Engineer: How does a minibinder cover exposed hydrophobic side chains while also suiting the charged groups around them? That is the problem on this mostly helical site of an importin subunit alpha-like protein from Oleeae.

Target sequence: MLYLGGRFLVHEGCIKPLCDLLVSPNKVEIIKCCLAGVENILEVGEAEKNQDIAEDVNVFAQMIGDAGGLQKIKNLQTHDDGNILEKAVKMLETYWQEEDDEQQLSTI

Starting binder: SVEERAERVREFMEEHIEEVEKEDPELAKEMREKLDEYMRARLEEDDDERAEEVAEELKELAKRAGVSKFIENGLIALLVIVYYDKLNQ

Computed backbone of the complex, before any changes:
């Protein structure tokens, strides 16, 4: 009743363990569960970003990146399970937008 | 400890089941039985396959009860507390 999900997971110290479990050798069910946890954390960080406080960044997305989670989510884009792959792609698009597609061969 | 952290999460989940009990005692009873079974599978039997089966059943009950988010996050925390610690030892 006190928690919105993602904040509860941060309070319990789950960021690093969740990120560490996002590896392809783990069972699909484990990876899916951990992605759900990471997404719940990211949703809280996004809600805090949208407040007109001094921060314009998703702090929890930064923390997940610092814990190695960003690279692991990127690696999941090639996972055999289509649901995991789709979730990873959408999560990267939503929380870690990069504008480096300009480096495509067609421009330089 | 692992057991103390896991029991704290269980207690939070039980608080939500108590709210369900006010409206649907039979559903709350089923949820409580599944939560107990999950805890035994994770903590006593070390049976991850069984724990995941029970987790899916509990998630389905939680969906019917309107408490999906709270139960799902409780199960996520329990997985991390118990399973991750086991893998690092």
């Amino acid at each position: 009743m006190l928690y919105l999900g993602g904040r509860f997971l941060v309070h319990e110290g789950c960021i690093k363990p969740l990120c560490d479990l996002l590896v392809s050798p783990n069972k699909v069910e484990i990876i899916k569960c951990c992605l759900a946890g990471v997404e719940n954390i990211l949703e809280v960080g996004e809600a805090e970003k949208n407040q007109d406080i001094a921060e314009d960044v998703n702090v929890f997305a930064q923390m997940i990146g610092d814990a190695g989670g960003l690279q692991k989510i990127k690696n999941l884009q090639t996972h055999d399970d289509g649901n995991i792959l789709e979730k990873a792609v959408k999560m990267l698009e939503t929380y870690w937008q990069e504008e480096d597609d300009e480096q495509q061969l067609s421009t330089i | 400890s692992v057991e103390e952290r896991a029991e704290r999460v269980r207690e939070f989940m039980e608080e939500h089941i108590e709210e369900v009990e006010k409206e649907d005692p039979e559903l709350a009873k089923e949820m409580r039985e599944k939560l107990d079974e999950y805890m035994r599978a994770r903590l006593e039997e070390d049976d991850d396959e069984r724990a995941e089966e029970v987790a899916e059943e509990l998630k389905e009950l939680a969906k019917r009860a309107g408490v999906s988010k709270f139960i799902e996050n409780g199960l996520i925390a329990l997985l991390v507390i118990v399973y991750y610690d086991k893998l690092n030892q």

Analyst: Every structure and outcome here is computed, and none is confirmed by experiment. The binder lays helix 4 across the site, while helix 1 meets target F8 and E12. Each mutant is compared with the parent sequence, the best design so far.

Engineer: What do E72D and I81A do in helix 4?

Analyst: E72 only grazes target A36, and I81 target E12. The mutant ranks about the same, so the parent sequence stays. Neither shorter side chain holds a steady contact, suggesting that both positions are peripheral.

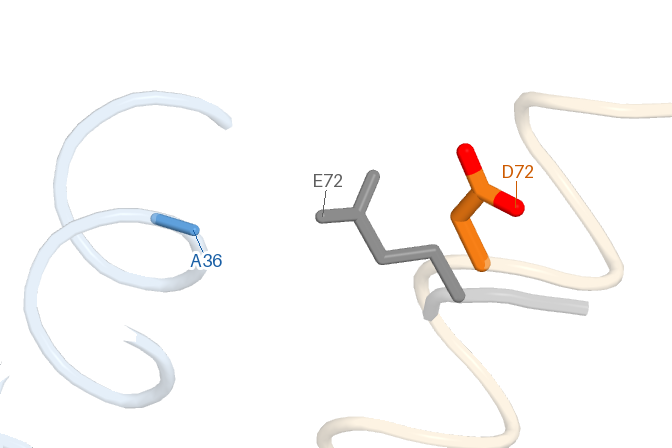
E72D beside target A36, with the old side chain gray, the new one orange and target residues blue. Here and below, any dashes link polar atoms that lie close in one sampled model; some don't hold up in repeat predictions, and the text doesn't count them.

Engineer: And I76R with Y84D, on the same helix?

Analyst: I76 rests against target L9, C33, A36 and G37. Y84 covers target P17, D20 and L21, hydrogen-bonding to D20. Predicted binding is weaker. R76 bonds to the C33 backbone but loses L9, and D84 keeps only P17. Charge on a nonpolar patch or an acid near D20 could be responsible.

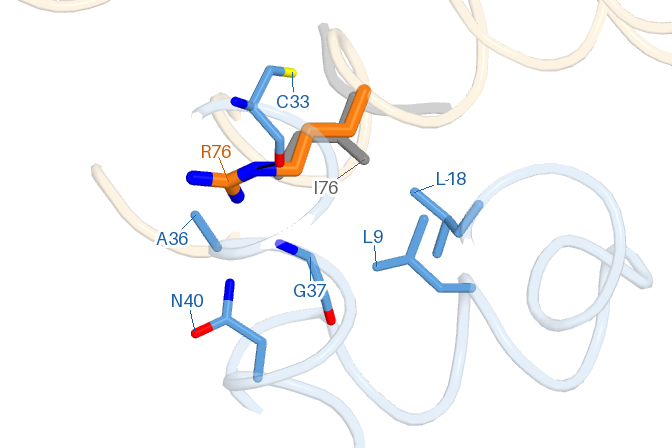
I76R among target L9, C33, A36 and G37.

Engineer: What about F70Y, early in helix 4?

Analyst: F70 touches target M1. Computed binding holds level. Tyrosine lies against target L4 instead, with no apparent benefit from its hydroxyl.

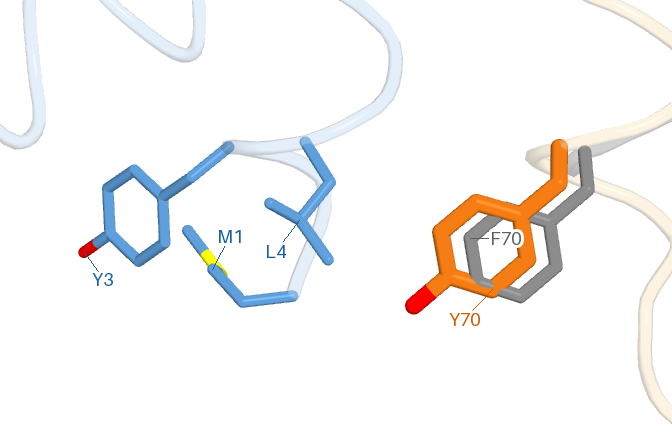
F70Y near target M1, Y3 and L4.

Engineer: And F70L?

Analyst: This removes the ring that meets target M1, and the ranking hardly moves. Leucine also settles against target L4, so an aromatic seems unnecessary here. The parent sequence keeps F70.

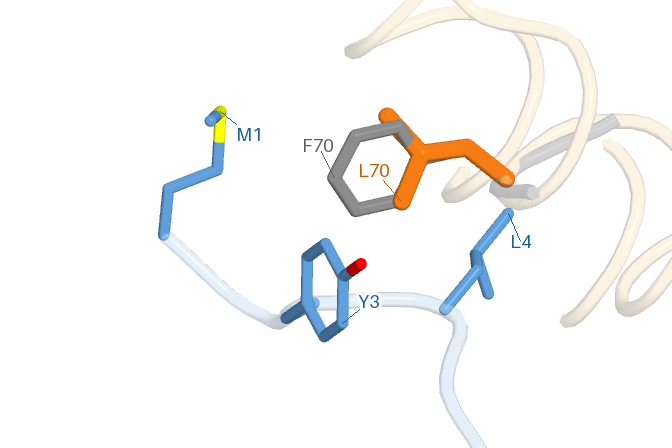
F70L near target M1, Y3 and L4.

Engineer: How does I76L fare?

Analyst: It replaces the isoleucine on target L9, C33, A36 and G37, and the mutant ranks worse. Leucine retains only C33 and G37. Both isomers are hydrophobic, so the fit probably depends on where the side chain branches.

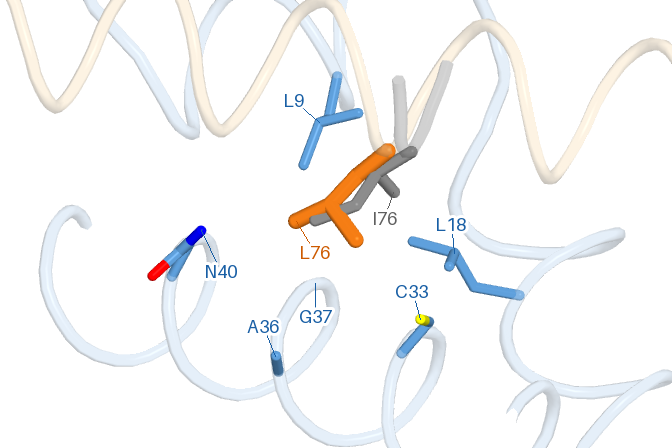
I76L among target L9, C33, A36 and G37.

Engineer: What happens with E52A in helix 3?

Analyst: E52 brushes target E29 and I30. Predicted binding is essentially unchanged, and the edit is not kept. Alanine still skims E29, and such glancing contact seems to matter little.

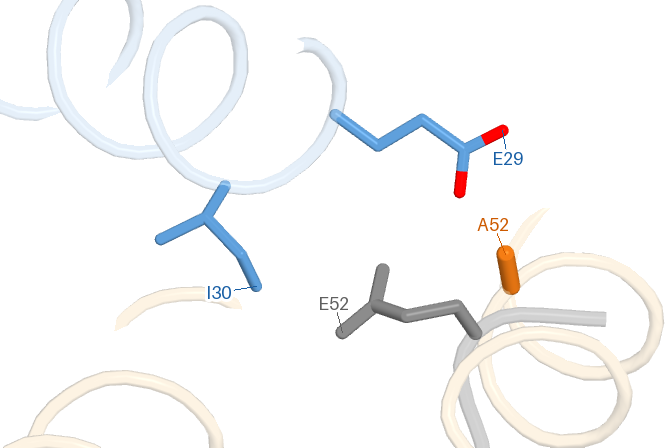
E52A beside target E29 and I30.

Engineer: And M39L with A77G?

Analyst: M39, in helix 2, has no stable target contact, while A77, in helix 4, meets target F8. The mutant ties with the parent sequence, which stays. L39 remains uninvolved, G77 grazes target L9, and binder K69 loses its salt bridge to target E43, apparently at little net cost.

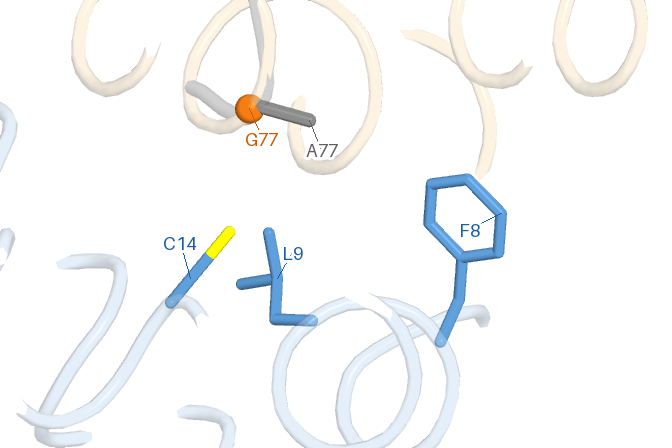
A77G near target F8, L9 and C14.

Engineer: What does Y83E do, late in helix 4?

Analyst: Y83 lies on target L21 and I30. Computed binding goes up, and E83 enters the parent sequence. Glutamate keeps both contacts, presumably through its methylene groups, and binder D48 gains a salt bridge to target K27. The benefit may therefore be indirect.

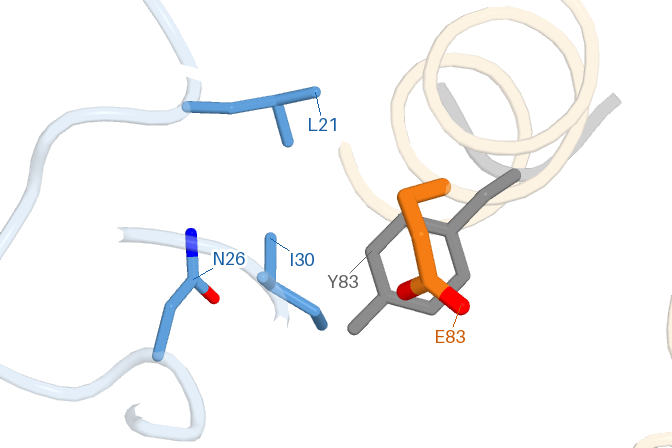
Y83E beside target L21, N26 and I30.

Engineer: How about R42E with Y84N?

Analyst: R42, in helix 2, makes no lasting target contact, while Y84 touches target P17 and hydrogen-bonds to target D20. This mutant ranks worse. E42 stays out of contact and N84 keeps only P17, so asparagine is probably too short to replace tyrosine, though the charge reversal could contribute.

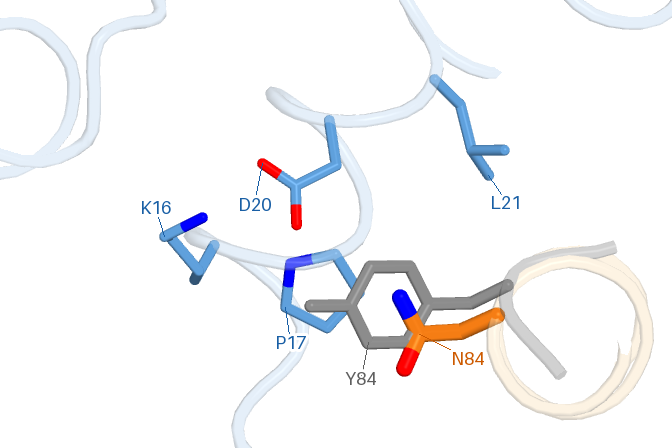
Y84N near target P17, D20 and L21.

Engineer: And F70V with L79Y, both in helix 4?

Analyst: F70 now just skims target L2, and L79 contacts target C33. Predicted binding is stronger, and both edits carry forward. V70 has no steady partner, Y79 spans target I30 and C33, and binder R5 gains a salt bridge to target E12. The ring's broader coverage plausibly helps, but its effect is not isolated.

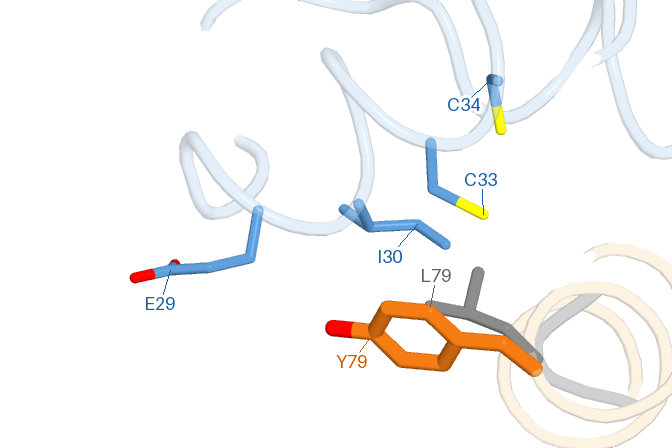
L79Y among target E29, I30, C33 and C34.

Engineer: What comes of V70Y with Y79K?

Analyst: V70 lacks a steady contact, and Y79 covers target I30 and C33. Computed binding goes down. Y70 reaches target L4 and K79 keeps the ring's partners, but the salt bridges to target E12 and K27 disappear. Since tyrosine at 70 is neutral in an earlier mutant, lysine is the likelier cause.

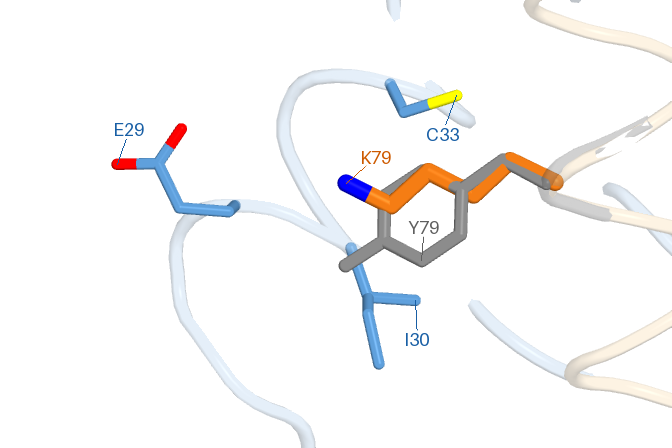
Y79K beside target E29, I30 and C33.

Engineer: And Y79M with E83M?

Analyst: Y79 sits on target I30 and C33, and E83 on target L21 and I30. The pair ranks worse. The methionines keep those partners, so local contacts don't explain the result. Elsewhere, binder R5 loses its salt bridge, N73 its packing against target N40, and L87 its contact with target D20.

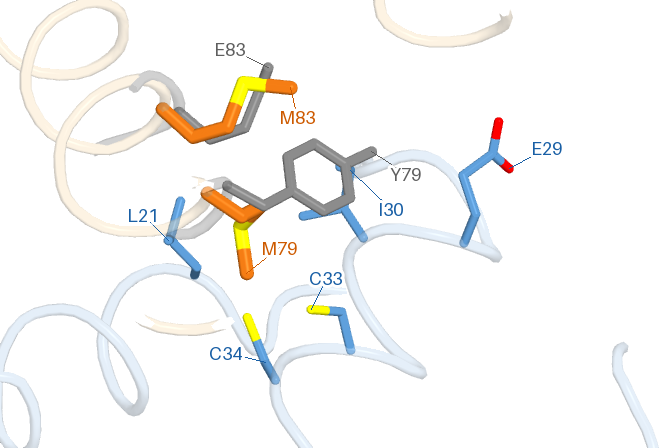
Y79M and E83M near target L21, I30 and C33.

Engineer: What about E83V alone?

Analyst: It replaces the glutamate lying against target L21 and I30. Predicted binding is far weaker. Valine holds no steady contact, and the salt bridges to target E12 and K27 vanish. It probably lacks the reach, and its beta branching also suits helices poorly.

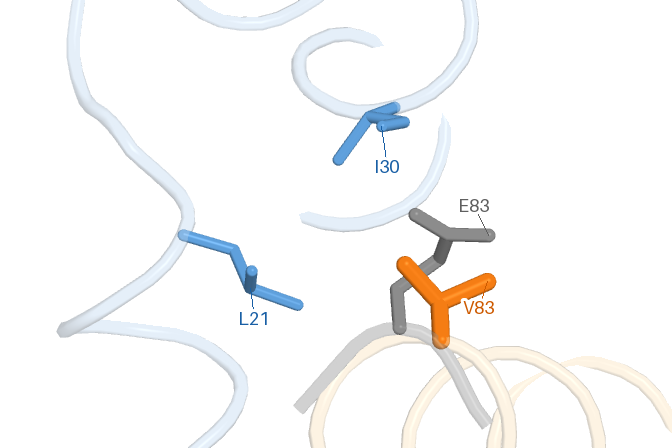
E83V beside target L21 and I30.

Engineer: How do V80M and L87M fare in helix 4?

Analyst: V80 touches target P17 and L18, and L87 touches target D20. The mutant ranks better and becomes the parent sequence. Both methionines keep those contacts, with M80 adding target C14 and L21, and M87 adding L21. Long, flexible side chains seem to fill this surface more fully, though neither edit can take sole credit.

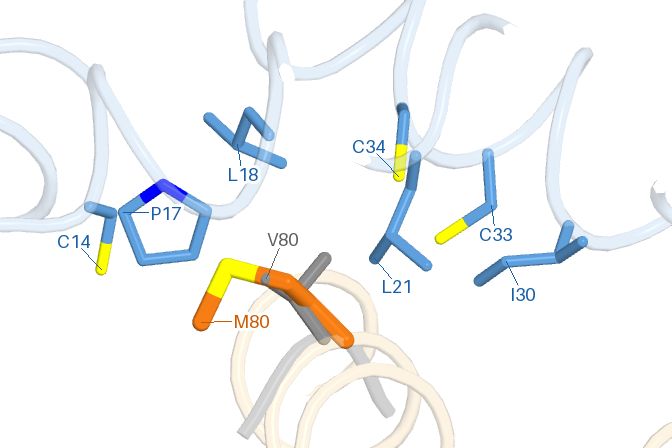
V80M among target C14, P17, L18 and L21.

Engineer: And V9F with Y79R?

Analyst: V9, in helix 1, meets target F8, while Y79 now covers target E29, I30 and C33. Computed binding goes down sharply. Both replacements merely graze those partners, and the salt bridge to target K27 is lost. Phenylalanine may be too bulky, arginine may pack less well than the ring, or both.

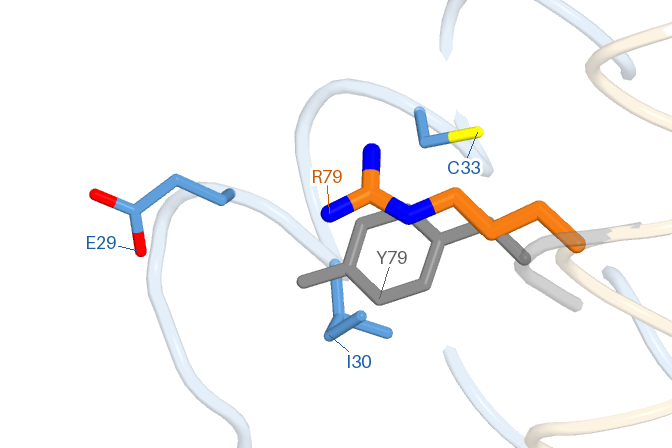
Y79R near target E29, I30 and C33.

Engineer: What about Y79Q with Y84M?

Analyst: Y79 lies across target E29, I30 and C33, and Y84 across target P17, D20 and L21. This mutant ranks far worse. Q79 retains only C33, and M84 only P17, without the hydrogen bond to D20. Losing the broad rings is a likely reason, but their shares cannot be separated.

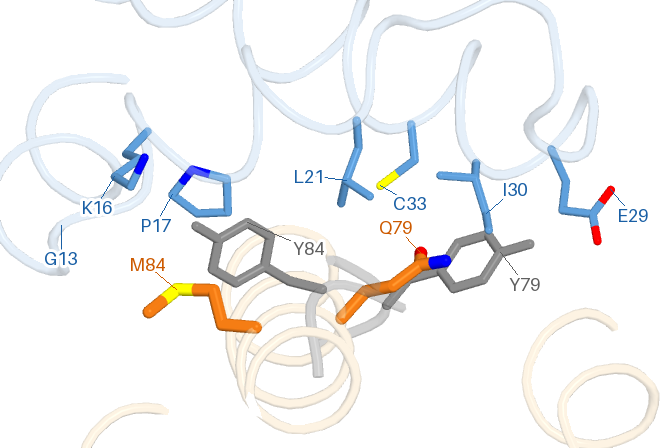
Y84M and Y79Q near target P17, L21, E29, I30 and C33.

Engineer: Which design is best overall?

Analyst: The one carrying F70V, L79Y, V80M, Y83E and L87M. It ranks far better than the start, and its interface is predicted with confidence.

Final binder: SVEERAERVREFMEEHIEEVEKEDPELAKEMREKLDEYMRARLEEDDDERAEEVAEELKELAKRAGVSKVIENGLIALYMIVEYDKMNQ

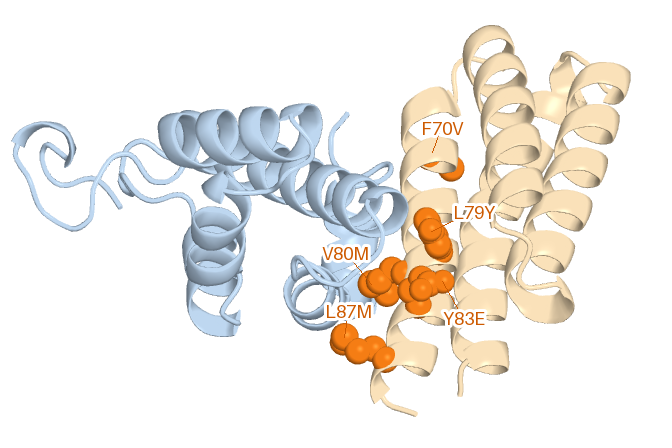
The final complex, with the target pale blue, the binder pale orange and side chains that differ from the start as orange spheres.

Engineer: So what does this target want from a binder?

Analyst: The predictions favor close packing along helix 4. Single edits support isoleucine at 76, against target C33, A36 and G37, and glutamate at 83, against target L21 and I30. Paired edits suggest tyrosine at 79 over target I30 and C33, tyrosine at 84 bonding to target D20, and methionines at 80 and 87 around target L21.

Around that core, binder K69 and N73 hydrogen-bond to target N40, and binder V9 and F12 meet target F8. Binder R8, D48 and K69 form salt bridges with target E12, K27 and E43, respectively. Binder positions 52, 70, 72 and 81 appear tolerant. The predictions disfavor leucine at 76 and especially valine at 83 and, less certainly, arginine at 76 or the loss of either ring at 79 and 84.